Researcher: The target is pyridoxamine 5'-phosphate oxidase from Actinomycetes: MTIDLGGRGSAFLDFWRERHLCTLSTVRPDGTVHVVPVGVTLEPAAGLARVITRRGSRKVALVAGRGGDSLGEQAVGPHPEPMAVGDESPASSPDLSEMTSRSGMLPAPLGVPVTVCQVDGGRWSTLEGLAVVRDDPAAVAEAVRRYAERYRVPRPNPERVVLEILVTRVLGSV

The starting nanobody, numbered sequentially, is: QVQLVESGGGLVQAGGSLRLSCAASGSTSNILQMGWYRQAPGKQRELVAAILGNGYIKYADSVKGRFTLSRDNAKNTVYLQMNSLKPEDTAVYYCNVYAGSDYWGQGTQVTVSS

A model of the two together, with the target as the first chain:
């Protein structure tokens, strides 16, 4: 089920222990990619990566499975034009099966595919995985402890949640 | 390809129990998530309970404390123990496996009479 990350050798393990900021990539409902800088901590034996963040962020909305409005990100770009009643847009007439699917017949996934990546010169490492949002105090406390070990003690934040990422694939020079 | 075999549905009086089983076979090494969804007539299919490969389990709020999801890793099988059943739990229950794509069981009817 999980990849054995402890067996990848010291170059990989050291790179993920050194202080490097990462990018987190998530897919928006319209298929475009959301990318932001994050701190990541890796638990190699568990194949688990963690990102601390705040409940209202866009990254949390995207991982929670509904891609809703992010209170911490003012995404002001044009949304796709709504299909007005009677709009004759040629490529967008839905058939009945598409309409049924769009009415929410598809279940929300438990884990959402995400990617994190860090780069330092010629060294790079990418972790692909399935992310869930955790807000229970024990999970948040564990993520904060690991963040403090790799980076610094984060400022107190009552809105803190954690993205837990079950790593499914590793790419990289190390 | 993953093949799913579901069992355990049926008719039960309110307050009763049922245990659903879903066994996965075939290309099971890439299974990342297993679980159960349900769909009542006229309603959207909804998550009931699912387990990620690391053992994290999520339950729908409506079933917490009454349903227990468990997994037998050696058999690639998940079980849903459903206790204290209510008429509102009446639905077709679908096994789901995610292994790079979604695989769905054929569904098993659970009917809870008042």
């Amino acid at each position: 089920m999980t990849i054995d990350l402890g067996g990848r050798g010291s170059a990989f393990l050291d790179f993920w222990r050194e202080r490097h900021l990462c990018t987190l990539s998530t897919v928006r409902p319209d298929g475009t990619v959301h990318v932001v800088p994050v701190g990541v901590t890796l638990e190699p034996a568990a194949g688990l990566a963690r990102v601390i963040t705040r409940r209202g962020s866009r990254k949390v909305a995207l991982v929670a499975g509904r891609g809703g409005d992010s209170l911490g990100e003012q995404a002001v770009g044009p949304h796709p034009e709504p299909m007005a009643v009677g709009d004759e847009s040629p490529a967008s007439s839905p058939d009945l099966s598409e309409m049924t699917s769009r009415s929410g017949m598809l279940p929300a996934p438990l884990g959402v595919p995400v990617t994190v990546c860090q780069v330092d010169g010629g060294r790079w490492s990418t972790l692909e995985g399935l992310a869930v949002v955790r807000d229970d105090p024990a999970a948040v406390a564990e993520a904060v402890r690991r963040y403090a070990e790799r980076y610094r003690v984060p400022r107190p934040n009552p809105e803190r949640v954690v993205l837990e990422i079950l790593v499914t694939r590793v790419l990289g020079s190390v | 390809q993953v093949q799913l075999v579901e069992s355990g549905g049926g008719l039960v009086q309110a307050g009763g129990s049922l245990r659903l089983s879903c066994a996965a076979s075939g290309s099971t090494s890439n299974i990342l998530q297993m679980g159960w969804y349900r769909q009542a007539p006229g309603k959207q299919r909804e998550l009931v309970a699912a387990i990620l490969g690391n053992g994290y389990i999520k339950y729908a709020d409506s079933v917490k404390g009454r349903f227990t999801l468990s997994r037998d890793n050696a058999k690639n099988t998940v079980y849903l123990q459903m206790n204290s059943l209510k008429p509102e739990d009446t639905a077709v229950y679908y096994c789901n496996v995610y292994a790079g794509s979604d695989y769905w069981g054929q569904g098993t009817q659970v009917t809870v009479s008042s």

Modeller: Every structure and effect on binding here comes from computation, not experiment.

Researcher: Can you help me understand how L32R/Q33Y/L52I affects recognition of the target?

Modeller: Predicted recognition suffers. In the starting design, our template, binder Leu32 rests against target Leu130 and Thr168. Binder Gln33 and Leu52 meet target Leu110, and Gln33 hydrogen-bonds to the target's Gly111 backbone. The mutant has no reliable placement, and no single mutation can be blamed.

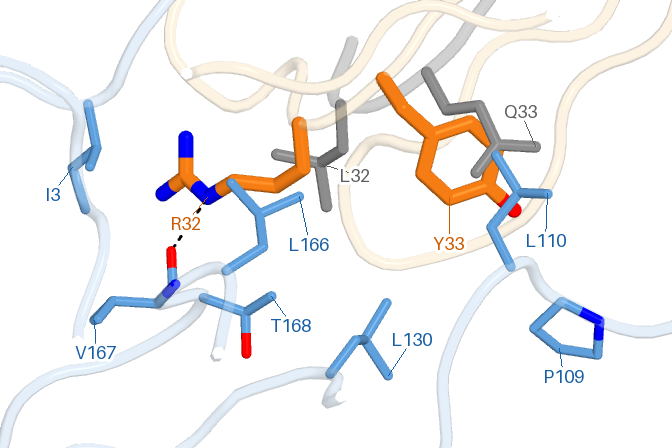
L32R and Q33Y near target Leu110, Leu130 and Thr168, with old side chains gray, new ones orange and target residues blue. Here and below, any dashes link polar atoms that lie close in one sampled model; the discussion ignores those that don't recur across predictions.

Researcher: Say what I31T/I51T does to the interaction.

Modeller: It loosens the modelled interaction. Binder Ile31 in CDR1 and Ile51 in CDR2 only graze target Met1 and Leu110, respectively. Such faint contacts don't explain why the threonines leave the pose uncertain.

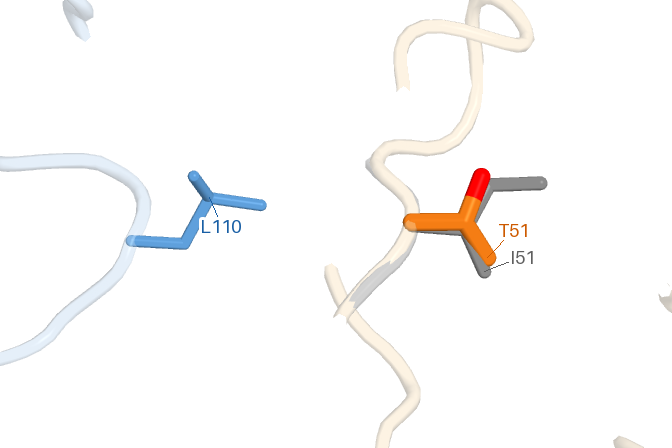
I51T near target Leu110, overlaid on the template's pose.

Researcher: Might Q33Y/I51Y make this a weaker binder?

Modeller: Yes, it is predicted to be weaker, with no dependable pose. Tyrosine may be unable to reproduce binder Gln33's hydrogen bond to target Gly111, or may be too bulky at binder position 51.

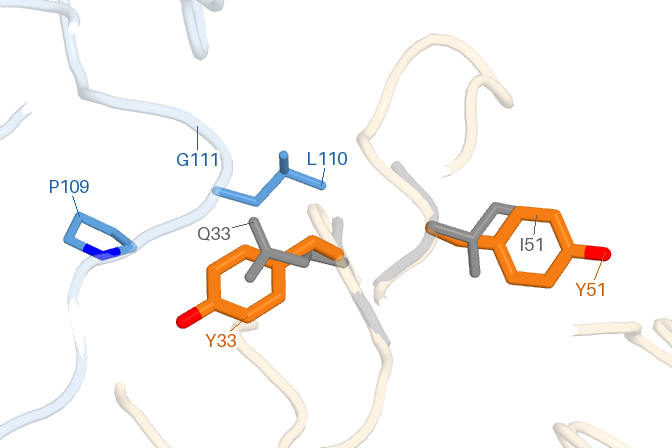
Q33Y and I51Y near target Pro109, Leu110 and Gly111, overlaid on the template's pose.

Researcher: How would Y56D change engagement with the target?

Modeller: It weakens predicted engagement. Binder Tyr56 in CDR2 lies against target Val132 and Arg134, whereas the aspartate design finds no convincing position. A negative charge might seem suited to arginine, but the ring's broad surface probably matters more.

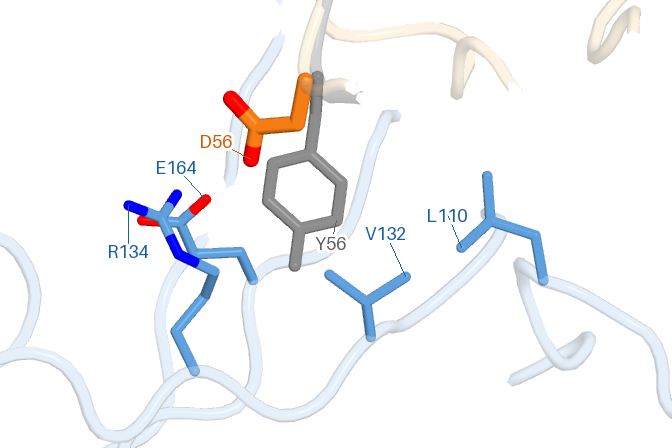
Y56D near target Val132 and Arg134, overlaid on the template's pose.

Researcher: Does L32D make it a weaker binder?

Modeller: Yes, weaker in the prediction. Binder Leu32 covers target Leu130 and Thr168, and with aspartate the binding mode becomes unclear. Burying a charge against that largely nonpolar strand surface is probably costly.

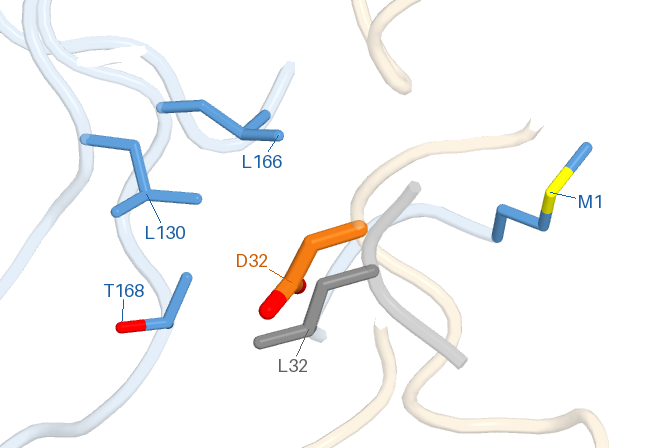
L32D near target Leu130, Leu166 and Thr168.

Researcher: What's the binding outcome of G53R/K58T?

Modeller: A predicted reduction, without a trustworthy pose. In CDR2, binder Gly53 brushes target Met1 and Leu166, while binder Lys58 lies on target Leu110. Arginine may crowd the first site, or threonine may be too short for the second.

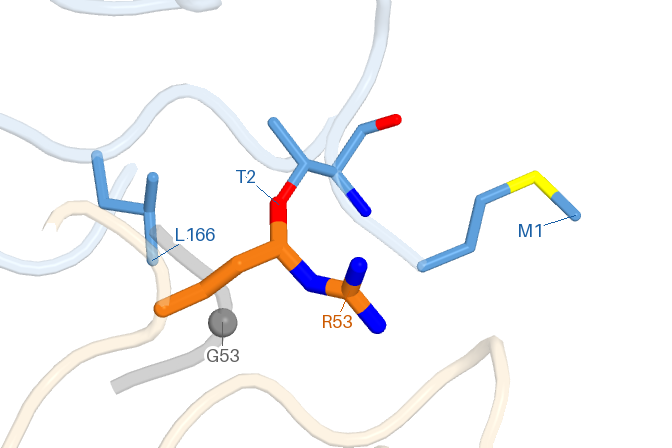
G53R near target Met1, Thr2 and Leu166.

Researcher: Help me understand the effect of L32I on recognition.

Modeller: Computed recognition suffers, and the binder can't be placed with confidence. Isoleucine is as hydrophobic as leucine but branches nearer the backbone, so shape apparently matters against target Leu130 and Thr168.

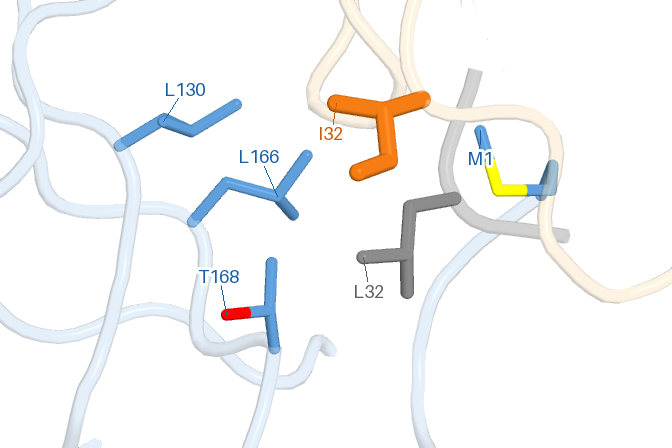
L32I near target Leu130, Leu166 and Thr168.

Researcher: Say what Y98K does to the interaction.

Modeller: It is expected to loosen it. Binder Tyr98 in CDR3 sits on target Leu130, and lysine leaves the pose unresolved. A flexible, charged chain is probably a poor substitute for a flat ring. The starting design remains the template.

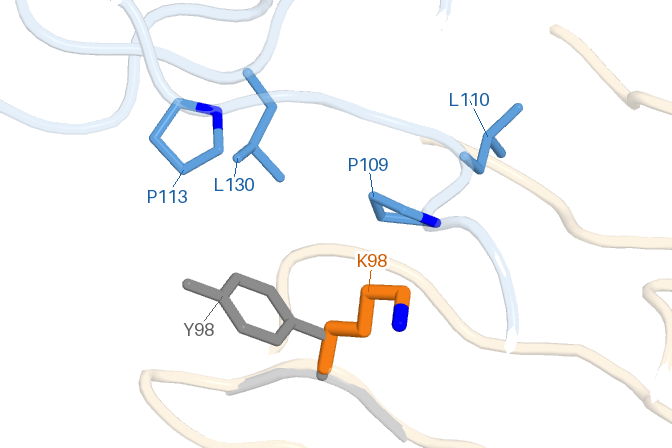
Y98K near target Pro109 and Leu130, overlaid on the template's pose.

Researcher: I was wondering whether I31L makes it a weaker binder.

Modeller: Not weaker; it is predicted to be stronger, and becomes the template. Binder Ile31 only skims target Met1, and Leu31 makes no lasting contact. The pose moves, but this residue's contacts don't explain the gain.

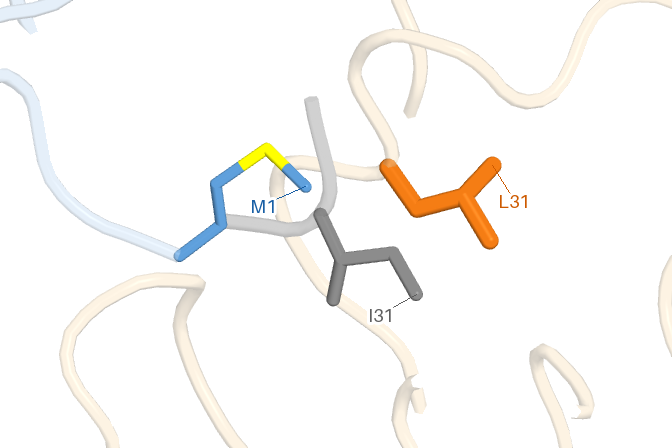
I31L near target Met1.

Researcher: How would I51H change engagement?

Modeller: It greatly weakens modelled engagement, leaving no credible pose, so the template stays. Binder Ile51 hardly reaches target Leu110. With threonine and tyrosine also appearing in poorer designs, I suspect isoleucine supports CDR2 from within the nanobody.

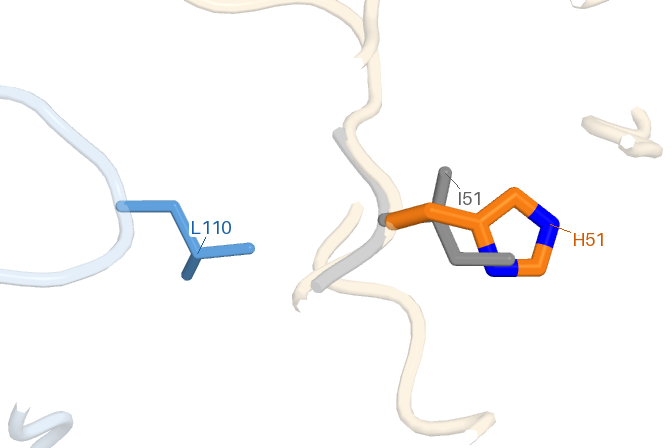
I51H near target Leu110, overlaid on the template's pose.

Researcher: Does L32H/N54T/Y56W make it a weaker binder?

Modeller: Yes, weaker by prediction, so we keep the template. In a shifted pose, binder His32 retains target Thr168 but trades Leu130 for Leu166. Binder Thr54 keeps asparagine's contact with target Leu166 and adds Leu48. Binder Trp56 holds target Val132 and Arg134 but loses Leu110, which Tyr56 reaches in the template. That loss may matter, though the three effects can't be separated.

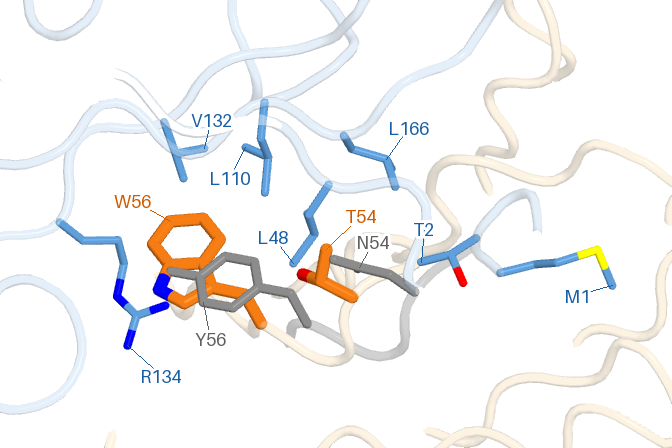
Y56W and N54T near target Leu48, Leu110, Val132, Arg134 and Leu166.

Researcher: What's the binding outcome of L32Y/G53A?

Modeller: A predicted improvement, giving a new template with an altered pose. Binder Tyr32 gives up target Leu130, stays against Thr168 and hydrogen-bonds to its backbone. Binder Ala53 rests on target Met1, replacing Gly53's backbone-to-backbone hydrogen bond there. Tyrosine's combination of ring and hydroxyl may suit this strand, but the credit belongs to the pair.

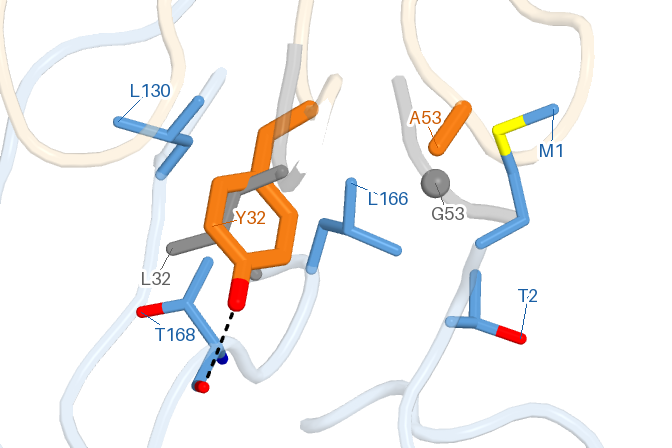
L32Y and G53A near target Met1, Leu130 and Thr168.

Researcher: Could you help me understand the effect of Y98L on recognition?

Modeller: Predicted recognition suffers badly, and the template stands. Binder Tyr98 now spans target Arg102 and Leu130, whereas Leu98 keeps only Leu130 as the pose shifts. Since lysine also does poorly, the position seems to need tyrosine's reach and flat face, beyond hydrophobicity alone.

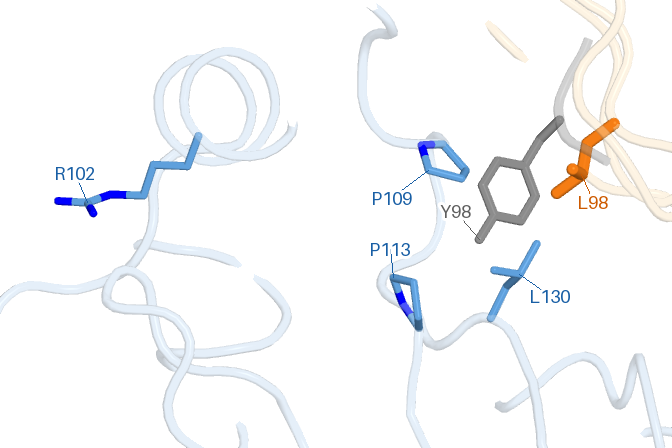
Y98L near target Arg102 and Leu130.

Researcher: Say what Q33R does to the interaction.

Modeller: It tightens the computed interaction and is carried forward. Binder Arg33 preserves glutamine's contact with target Leu110 and backbone hydrogen bond to Gly111, adding contact with Pro109 and a bond to Leu110's backbone. A long chain with a polar tip plausibly suits this loop.

The binder also repositions. Its Tyr32 gains target Leu166, and its framework Tyr37 and Arg45 leave target Pro107, with Tyr37 instead meeting Pro109 and hydrogen-bonding to Leu110's backbone.

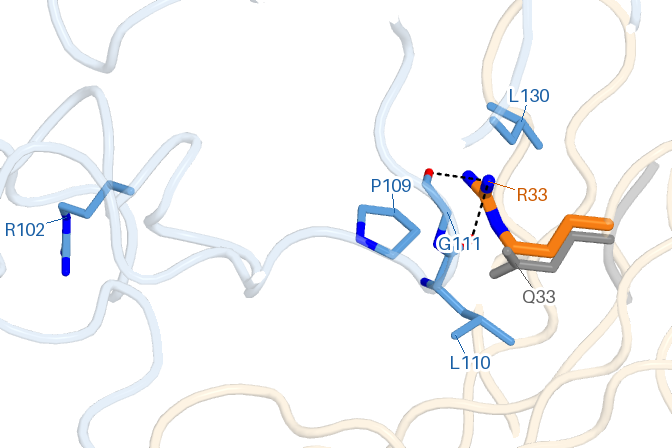
Q33R near target Pro109, Leu110 and Gly111.

Researcher: Might L31I/K58R/D102N make it a weaker binder?

Modeller: Yes, much weaker in the prediction, so the template is unchanged. Binder position 31 grazes target Met1 either way. Binder Arg58 stays on target Leu110 and adds a hydrogen bond to Pro109's backbone, while binder Asn102 in CDR3 loses aspartate's faint touch on Pro109.

As the pose changes, binder Tyr32 loses target Leu166, and binder Arg33 no longer presses against target Pro109 and Leu110. Those losses may outweigh the new bond.

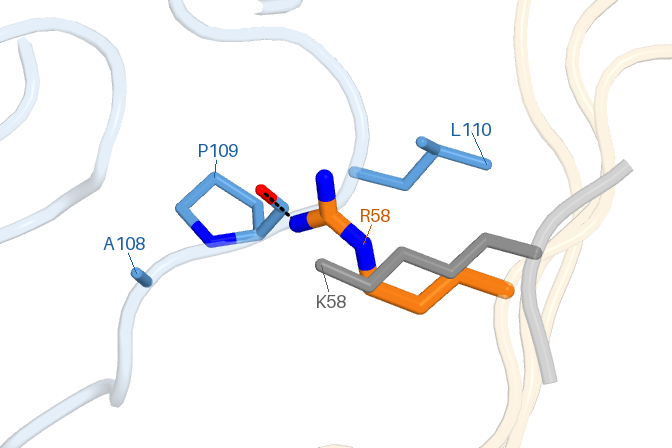
K58R near target Ala108, Pro109 and Leu110.

Researcher: How would N54S/K58R/D102N change engagement?

Modeller: It strengthens predicted engagement and becomes the template. Binder Ser54 exchanges asparagine's packing on target Leu166 for glancing contacts with Thr2, Leu48, Glu164 and Leu166. Binder Arg58 keeps target Leu110, and binder Asn102 has no steady partner.

In the shifted pose, binder Ala53 gains target Leu166, perhaps because serine leaves room. Binder Arg33 loses its bond to target Gly111, and binder Tyr37 loses target Pro109 and its bond to Leu110. The previous design shares K58R/D102N, so the contrast lies in having Ser54, keeping Leu31, or both.

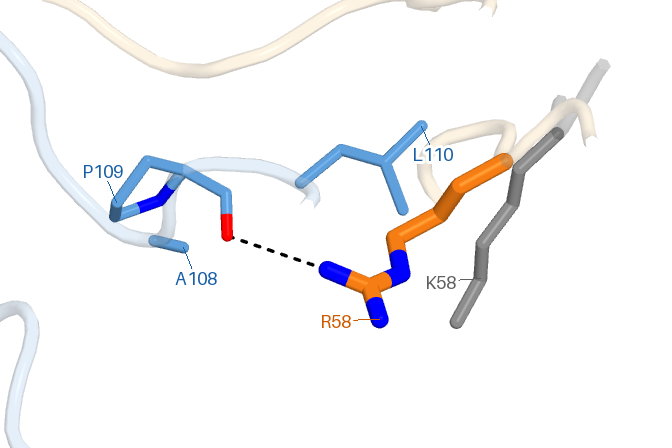
K58R near target Ala108, Pro109 and Leu110.

Researcher: Does R33E/R58K make it a weaker binder?

Modeller: Yes, it is expected to be weaker, and the template stays. Binder Glu33 retains arginine's packing and backbone bond at target Leu110, adding contact with Pro109 and a bond to Gly111's backbone. Binder Lys58, like arginine, lies on target Leu110.

With the pose shifting, binder Tyr37 and Asn102 gain target Ala108, and binder Tyr98 gains Pro109. However, binder Ala50 and Tyr56 both come off target Leu110. Enclosing that leucine may matter more than the added contacts, though neither mutation is isolated.

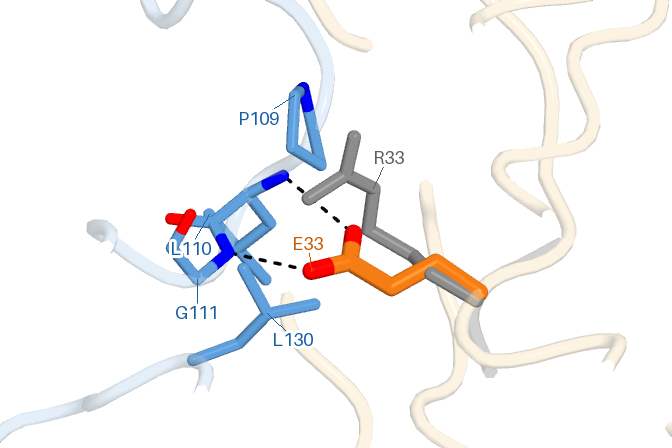
R33E near target Pro109, Leu110 and Gly111, with the old binder overlaid on the new pose.

Researcher: Which design is best overall?

Modeller: The one carrying I31L/L32Y/Q33R/G53A/N54S/K58R/D102N, which has a confidently modelled interface and far better predicted binding than the start: QVQLVESGGGLVQAGGSLRLSCAASGSTSNLYRMGWYRQAPGKQRELVAAILASGYIRYADSVKGRFTLSRDNAKNTVYLQMNSLKPEDTAVYYCNVYAGSNYWGQGTQVTVSS

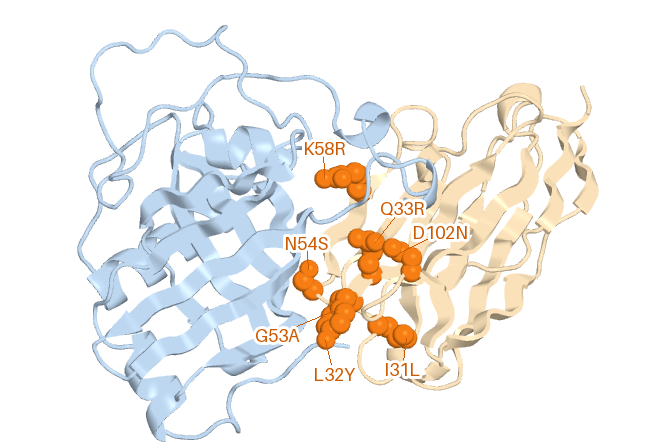
The final complex, with the target pale blue, the binder pale orange and side chains that differ from the start as orange spheres.

Researcher: What does this target want from a binder?

Modeller: The predictions favor surrounding the target's loop residue Leu110 with nonpolar surface, supplied by binder Ala50, Leu52, Tyr56 and the stems of Arg33 and Arg58. Position 33 does best with arginine, which also hydrogen-bonds to the loop's backbone. Binder framework residues Tyr37 and Trp104 cover target Leu106, with Trp104 also reaching Met105.

Against the target's strands, they favor binder tyrosines: Tyr56 on Val132 and Arg134, Tyr98 on Leu130, and Tyr32 on Leu166 and Thr168, where it bonds to Thr168's backbone while also touching Ile3. Small binder residues at 53 and 54 appear to fit near target Thr2 and Leu166, and binder Leu31 and Ile51 are worth keeping despite little contact.

They disfavor aspartate at binder position 32 or 56, isoleucine at 32, histidine at 51, and lysine or leucine at 98. Extra hydrogen bonds appear not to compensate for lost packing around target Leu110.